# Design review: a nanobody against a UPF0033 domain-containing protein

The target is a UPF0033 domain-containing protein from Pseudomonadota.

Target sequence: MSETVLDVRGLSCPLPVLKANRVLRDLPEGARLRVLATDRASVSDFQVFCRETGHALVSFADENGVFAFTIKRRAQG

Starting nanobody, numbered sequentially along the chain: QLQLVESGGGLVQAGGSMRLSCAASRNVPLKSMGWHRQAPGKQRELVAKIALSKIDYADSVKGRFTISRDNTKNTVYLQMNSLKVEDTAVYYCAAETFYTDDTYWGQGTQVTVSS

Computed backbone of the complex, before any changes:
Amino acid sequence: MSETVLDVRGLSCPLPVLKANRVLRDLPEGARLRVLATDRASVSDFQVFCRETGHALVSFADENGVFAFTIKRRAQG
Amino acid sequence: QLQLVESGGGLVQAGGSMRLSCAASRNVPLKSMGWHRQAPGKQRELVAKIALSKIDYADSVKGRFTISRDNTKNTVYLQMNSLKVEDTAVYYCAAETFYTDDTYWGQGTQVTVSS
Repeated sequence: MSETVLDVRGLSCPLPVLKANRVLRDLPEGARLRVLATDRASVSDFQVFCRETGHALVSFADENGVFAFTIKRRAQG
Repeated sequence: QLQLVESGGGLVQAGGSMRLSCAASRNVPLKSMGWHRQAPGKQRELVAKIALSKIDYADSVKGRFTISRDNTKNTVYLQMNSLKVEDTAVYYCAAETFYTDDTYWGQGTQVTVSS
């Protein structure tokens, strides 16, 4: 199963989450989205986003200032 | 259907303070909440908006108005200090969900600032 990747490096709050939300709305339930961001606000923004929407924040990594999130699309409900 | 319920408007003297509240009728995830206002004969204008961790204010209200949000209640507040006659308007709550591109609007609450 291929993983969709969204590159939002260089973009500032709220754009990383808004673009990720748009992509996730078009993905089937259970699909994964990998997001690459550089704005530090993204760490808290994606936690809030996943908590509020029900998407699972599967993983987070900080690789020299590049924040990588893996998000699993919530069940359609 | 999502409904927004405003409260807190009314009459206040210039220099006074007033707090507006707006609650969403359902506990749905909202990507933004905010306030707009429309004075007689003018276009509706943005006053303040919270989108994720970003907060924006109209220049005319910076330093006088404060927007805050309680995510656990899907409620947004507008604290208005140092009110001016020019702030007289109908104030509308606005919200956007993560699920659609639509903007939802409240019915509006009148704020009248007398000199």

All structures and binding changes here are computed rather than measured, reflecting how a prediction rates each variant's interface.

## Step 1: Leu52His

In the Leu52His variant, the binder's predicted hold on the target is far weaker. Leu52, in CDR2, rests against the target's Pro14, Val17 and Asp45, whereas the histidine variant has no reliable placement. A rigid, polar ring probably suits this partly nonpolar patch poorly. The starting sequence remains the working design.

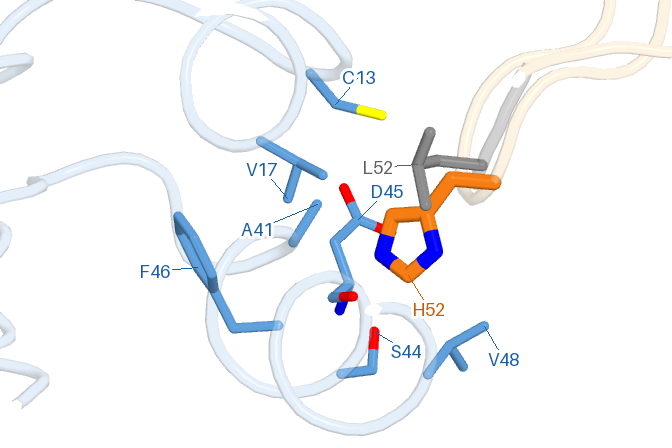
Leu52His overlaid on the earlier pose, with the old side chain gray, the new one orange and target residues, including Val17, Asp45 and Val48, blue. In every panel, a dashed line is a polar contact in that particular model; some don't hold up in repeat predictions, and the text doesn't count them.

## Step 2: Asp101Arg

Predicted binding by the Asp101Arg variant falls far behind that of the working design. Asp101, in CDR3, forms salt bridges with the target's Arg22 and Arg25. Arginine would replace that attraction with repulsion, which may explain why no convincing complex emerges. The edit is dropped.

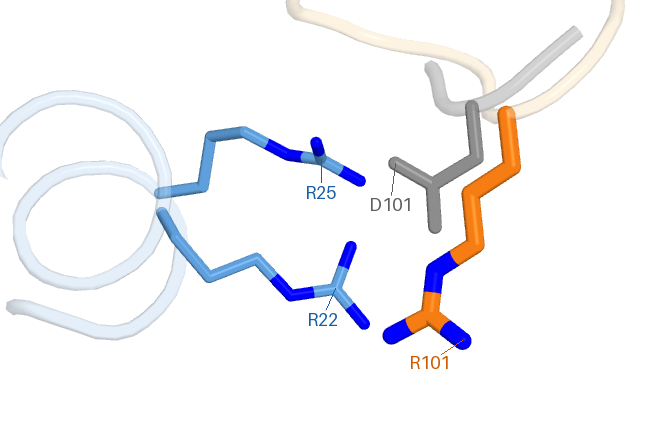
Asp101Arg overlaid on the earlier pose beside the target's Arg22 and Arg25.

## Step 3: Thr100Asp

The expected effect of Thr100Asp is stronger binding. This CDR3 residue only grazes the target's Arg25 before and after, while the binder's Phe98 gains a contact with target Val17. The contacts at position 100 do not explain the gain, though extra negative charge near an arginine plausibly helps. The edit enters the working design.

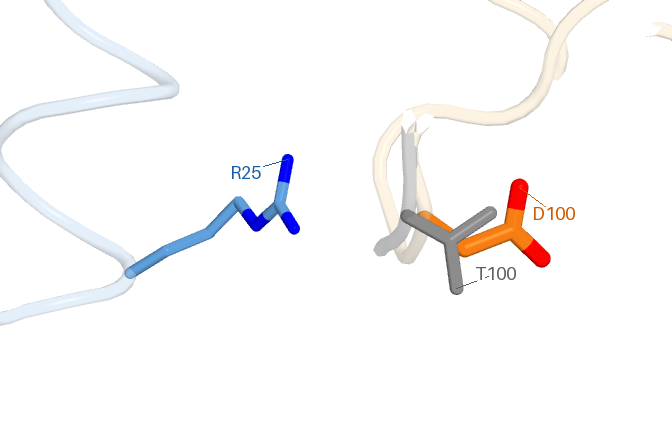
Thr100Asp beside the target's Arg25.

## Step 4: Ser53Phe/Asp101Glu

With Ser53Phe/Asp101Glu, the binder's modelled grip is much weaker. Ser53, in CDR2, makes backbone and side-chain hydrogen bonds to target Asp45, and binder Asp101 pairs with target Arg22 and Arg25. The variant cannot be placed with confidence. Phenylalanine trades a hydroxyl for bulk and glutamate moves the charge outward, so either could be responsible. Neither is kept.

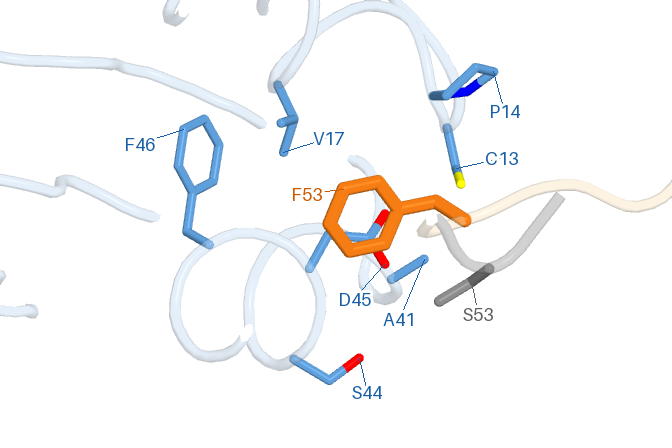
Ser53Phe overlaid on the earlier pose near the target's Pro14, Ala41 and Asp45.

## Step 5: Lys54Glu

Computed binding by the Lys54Glu variant trails that of the working design by a wide margin. Lys54, in CDR2, lies against the target's loop residues Cys13 and Pro14, and with glutamate the pose becomes uncertain. Lysine has no salt bridge here, so its long hydrocarbon stem may be what matters. Lys54 stays.

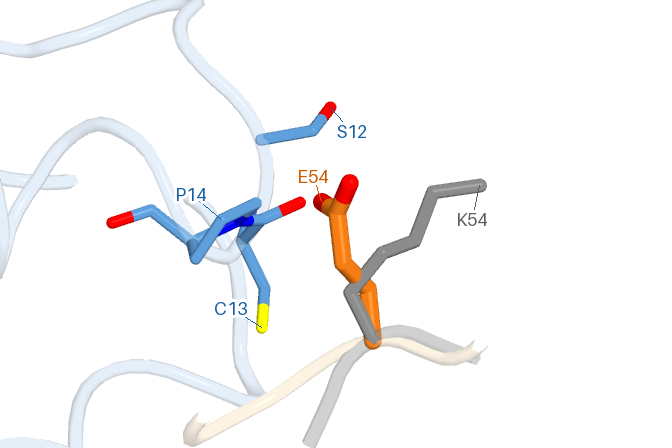
Lys54Glu overlaid on the earlier pose beside the target's Ser12, Cys13 and Pro14.

## Step 6: Ser53Arg/Phe98Leu

Ser53Arg/Phe98Leu is predicted to weaken binding greatly. Phe98, in CDR3, sits against target Val17, Asn21, Phe49 and Thr53, with a backbone hydrogen bond to Asn21, while binder Ser53 bonds to target Asp45. The variant yields no dependable pose. Arginine may crowd the serine's site and leucine may underfill the ring's, but the effects cannot be separated. Both edits are discarded.

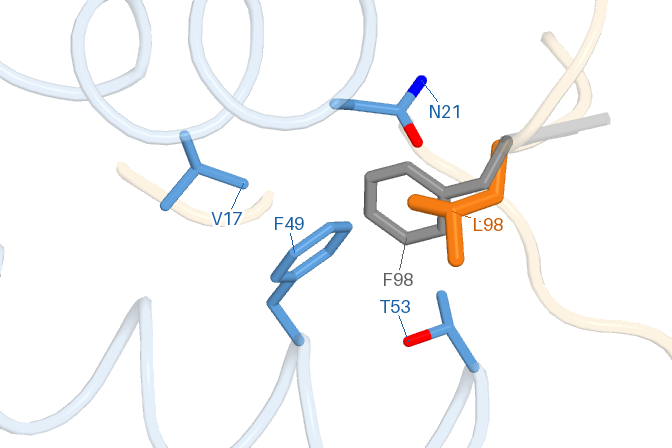
Phe98Leu overlaid on the earlier pose among the target's Val17, Asn21, Phe49 and Thr53.

## Step 7: Pro29Arg

In the Pro29Arg variant, the computed hold on the target is far weaker. Pro29, in CDR1, leans on target Glu52 and Thr53. Although arginine could in principle pair with that glutamate, no trustworthy arrangement appears. A compact shape may count for more than charge here, and proline is retained.

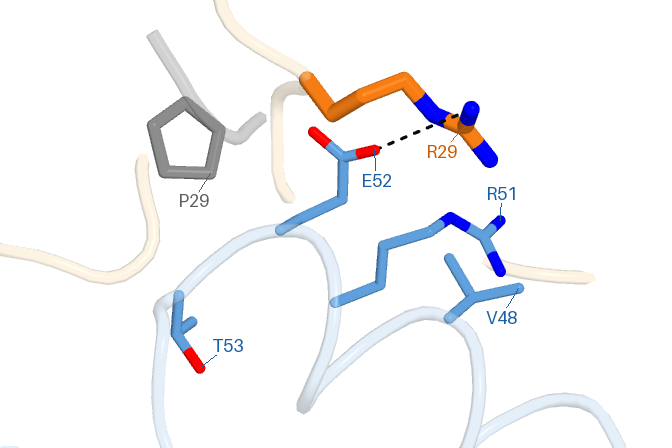
Pro29Arg near the target's Val48, Arg51, Glu52 and Thr53.

## Step 8: Asp100Gly

Modelled binding by the Asp100Gly variant falls short of the working design's. Both residues merely brush target Arg25, so direct contacts offer no explanation. Aspartate now outperforms both threonine and glycine, which is consistent with a longer-range attraction to the target's arginines. Asp100 stays.

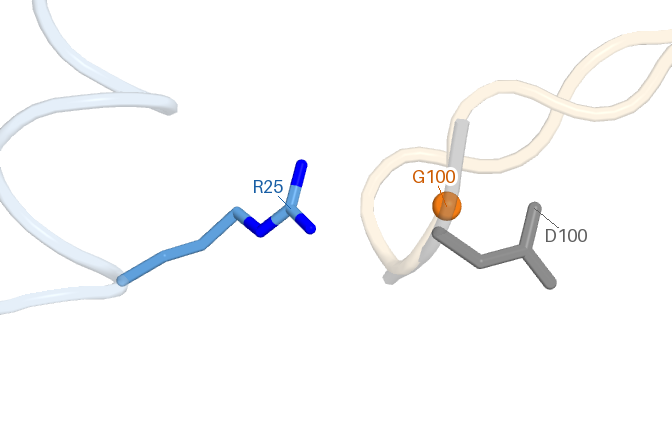
Asp100Gly beside the target's Arg25.

## Step 9: Phe98Gln

The expected effect of Phe98Gln is much weaker binding. Phenylalanine fits against target Val17, Asn21, Phe49 and Thr53, while the glutamine variant has no well-defined position on the target. A flexible, polar amide is presumably a poor substitute for a broad nonpolar ring. The edit is set aside.

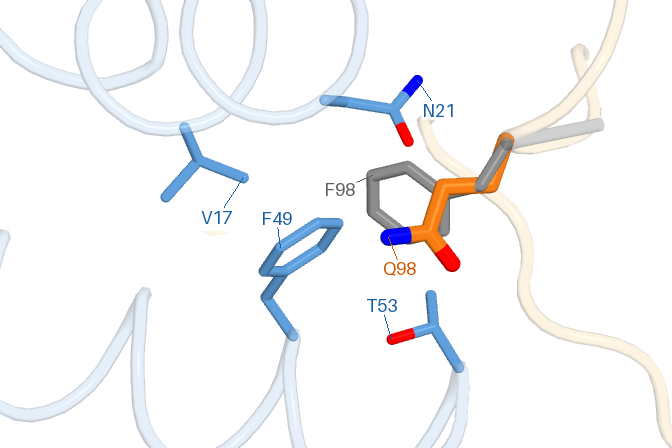
Phe98Gln overlaid on the earlier pose among the target's Val17, Asn21, Phe49 and Thr53.

## Step 10: Pro29Tyr

With Pro29Tyr, the binder's predicted hold is far weaker. Proline's contacts with target Glu52 and Thr53 give way to an unreliable pose. Tyrosine and arginine differ in chemistry, but both are large and both remove proline's backbone constraint, so size or loop shape may be the common cause. Pro29 remains.

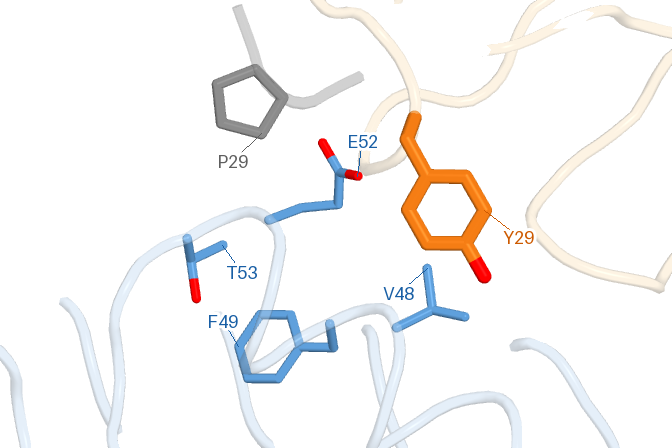
Pro29Tyr overlaid on the earlier pose near the target's Val48, Phe49, Glu52 and Thr53.

## Step 11: Phe98Val

Predicted binding by the Phe98Val variant lags far behind that of the working design. Valine is nonpolar but probably too short to span target Val17, Asn21, Phe49 and Thr53 as the ring does, and no credible complex results. Hydrophobicity alone appears insufficient, and the edit is dropped.

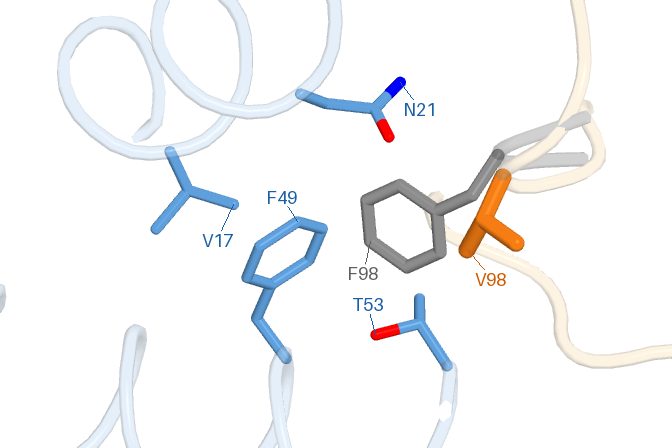
Phe98Val overlaid on the earlier pose among the target's Val17, Asn21, Phe49 and Thr53.

## Step 12: Leu52Arg/Lys54Phe

Leu52Arg/Lys54Phe is expected to weaken binding sharply. Before the edits, binder Leu52 meets target Pro14, Val17 and Asp45, and binder Lys54 meets target Cys13 and Pro14. Afterward, the placement is too uncertain to assign contacts. Charge on a partly nonpolar patch, or a stiff ring against the target's loop, could account for the loss. Neither edit is carried forward.

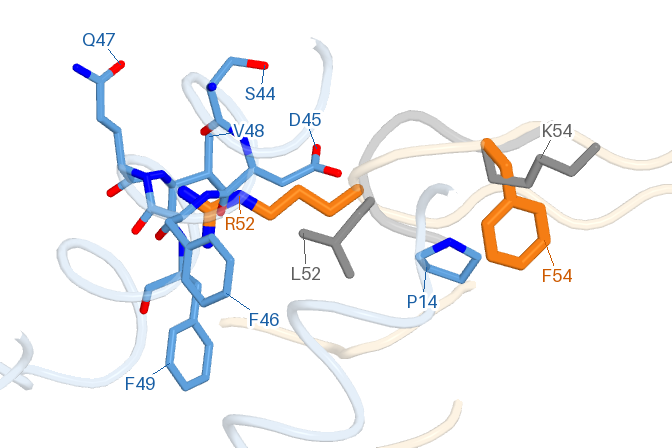
Leu52Arg/Lys54Phe overlaid on the earlier pose near the target's Pro14, Asp45 and Val48.

## Step 13: Lys31Pro/Phe98Tyr

In the Lys31Pro/Phe98Tyr variant, the modelled hold on the target is stronger. Lys31, in CDR1, contacts target Leu18 but puts a positive charge near target Arg25. Proline removes that charge and only skims Leu18. Tyr98 keeps the packing against target Asn21, Phe49 and Thr53 and the backbone bond to Asn21, loses Val17, and adds a hydrogen bond to target Glu52.

Elsewhere, binder Pro29 loses its contact with target Thr53, and binder Ser53 its backbone bond to target Asp45. Reduced repulsion, the new hydrogen bond or both may outweigh these losses, but neither edit is tested alone. Both join the working design.

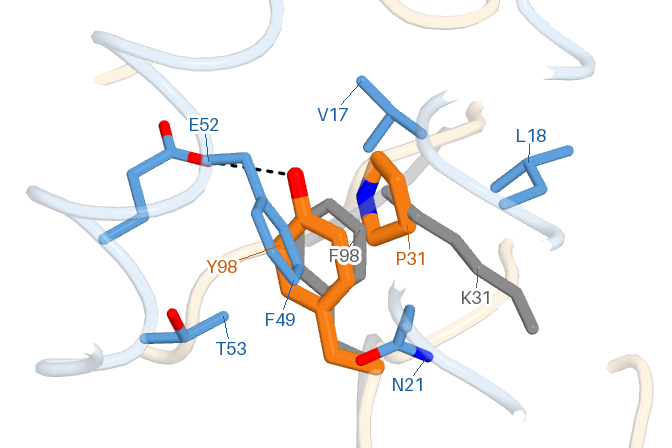
Lys31Pro/Phe98Tyr with target residues including Leu18, Asn21, Phe49 and Glu52.

## Step 14: Leu52Met

Computed binding by the Leu52Met variant surpasses that of the working design. Methionine keeps leucine's contacts with target Pro14, Val17 and Asp45 and also reaches Val48. Binder Ser53 regains its backbone bond to Asp45, and binder Tyr98 now also packs against target Glu52. A longer, unbranched nonpolar chain seems to follow this surface better. The edit is kept.

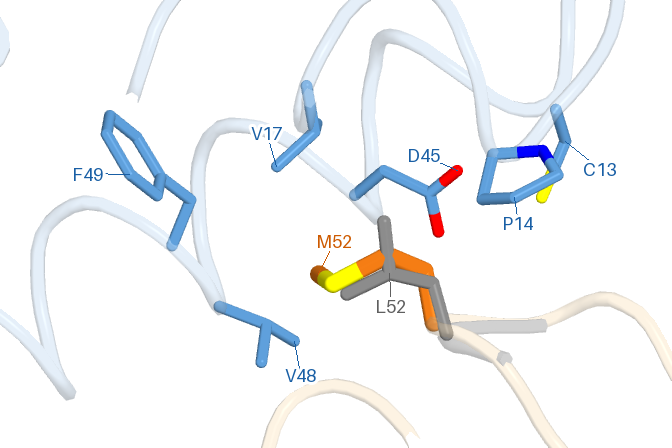
Leu52Met among target residues including Pro14, Val17, Asp45 and Val48.

## Step 15: Asp101Pro

The predicted effect of Asp101Pro is weaker binding. The salt bridges to target Arg22 and Arg25 disappear, leaving a glancing contact with Arg25. Binder Asp100 also loses the backbone hydrogen bond that it makes to Arg25 by this stage. As with arginine at this position, the result suggests that the negative charge matters. Asp101 stays.

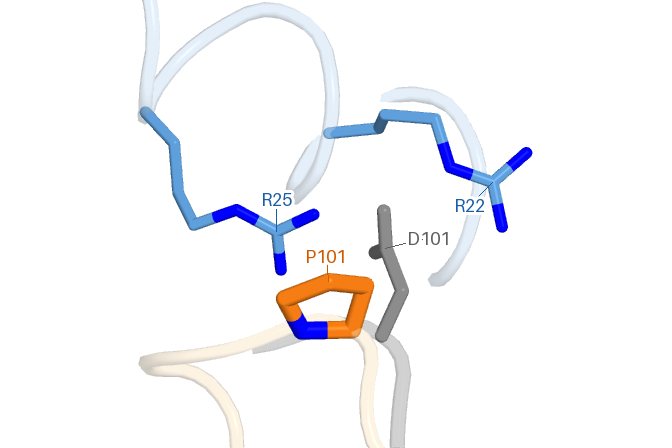
Asp101Pro beside the target's Arg22 and Arg25.

## Step 16: Pro29Ala/Met52Leu

With Pro29Ala/Met52Leu, the binder's computed grip is weaker. Alanine preserves proline's contact with target Glu52, but leucine keeps only target Pro14 and Val17, losing Asp45 and Val48. Binder Ser53 loses its backbone bond to Asp45, and binder Tyr98 both its hydrogen bond and its packing with Glu52. Step 14 suggests that the return to leucine contributes, while alanine's share is unknown. Neither edit is kept.

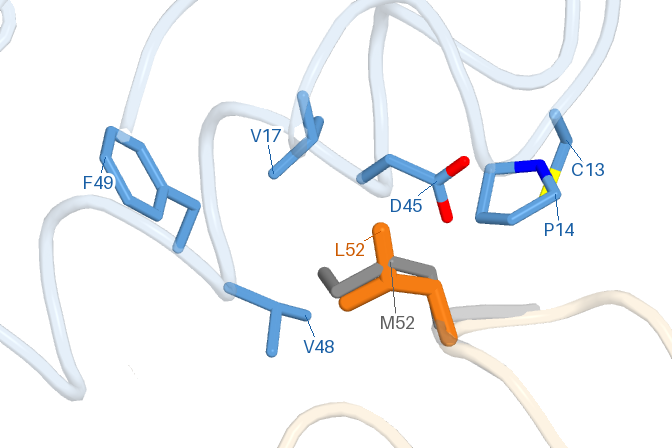
Met52Leu among target residues including Pro14, Val17, Asp45 and Val48.

## Step 17: Tyr99Arg

Predicted binding by the Tyr99Arg variant resembles that of the working design. Tyr99, in CDR3, has only marginal contact with target Arg25 and Glu52, while arginine makes a backbone hydrogen bond to Arg25. That bond brings no evident net gain, and neither side chain seems central to the interface. The working design keeps Tyr99.

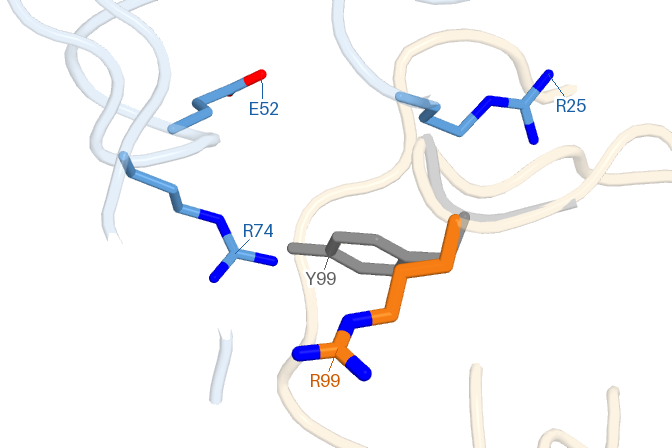
Tyr99Arg near the target's Arg25, Glu52 and Arg74.

## The final design

The best design overall comes from step 14 and carries Lys31Pro/Leu52Met/Phe98Tyr/Thr100Asp. Its predicted binding is far stronger than the starting nanobody's, and its interface is modelled with confidence.

Final sequence: QLQLVESGGGLVQAGGSMRLSCAASRNVPLPSMGWHRQAPGKQRELVAKIAMSKIDYADSVKGRFTISRDNTKNTVYLQMNSLKVEDTAVYYCAAETYYDDDTYWGQGTQVTVSS

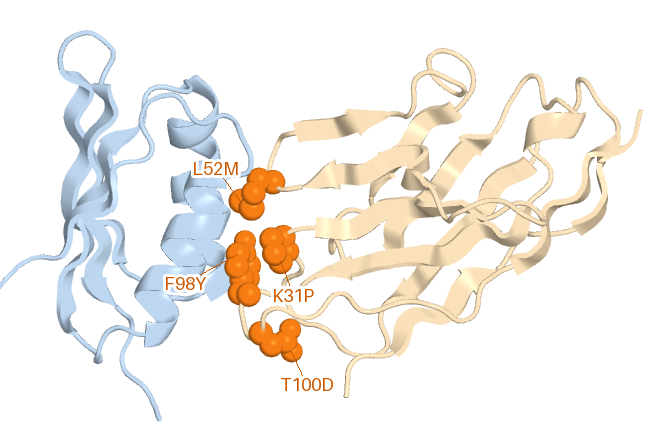
The whole final complex, with the target pale blue, the binder pale orange and the side chains that differ from the start as orange spheres.

## What this target wants from a binder

In CDR3, the predictions favor an aromatic ring at binder position 98, against target Asn21, Phe49 and Thr53. Tyrosine also bonds to target Glu52, though its benefit is seen only alongside binder Pro31. They favor aspartate at binder positions 100 and 101, near target Arg22 and Arg25, with Asp101 supplying the salt bridges.

In CDR2, they favor a flexible nonpolar chain at position 52, where methionine spans target Pro14, Val17, Asp45 and Val48. Binder Ser53 is worth preserving for its hydrogen bonds to Asp45, although it is never edited alone, as is binder Lys54 against target Cys13. Target Glu52 also meets the binder's compact Pro29 and forms a salt bridge with framework Lys73, whose importance is untested.

The predictions disfavor bulky residues at binder position 29, histidine at 52, glutamate at 54, glutamine or valine at 98, and loss of negative charge at 100 or 101. Large residues at 53, arginine at 52, phenylalanine at 54, leucine at 98 and glutamate at 101 also call for caution, though each fares poorly only as part of a pair, with no test on its own.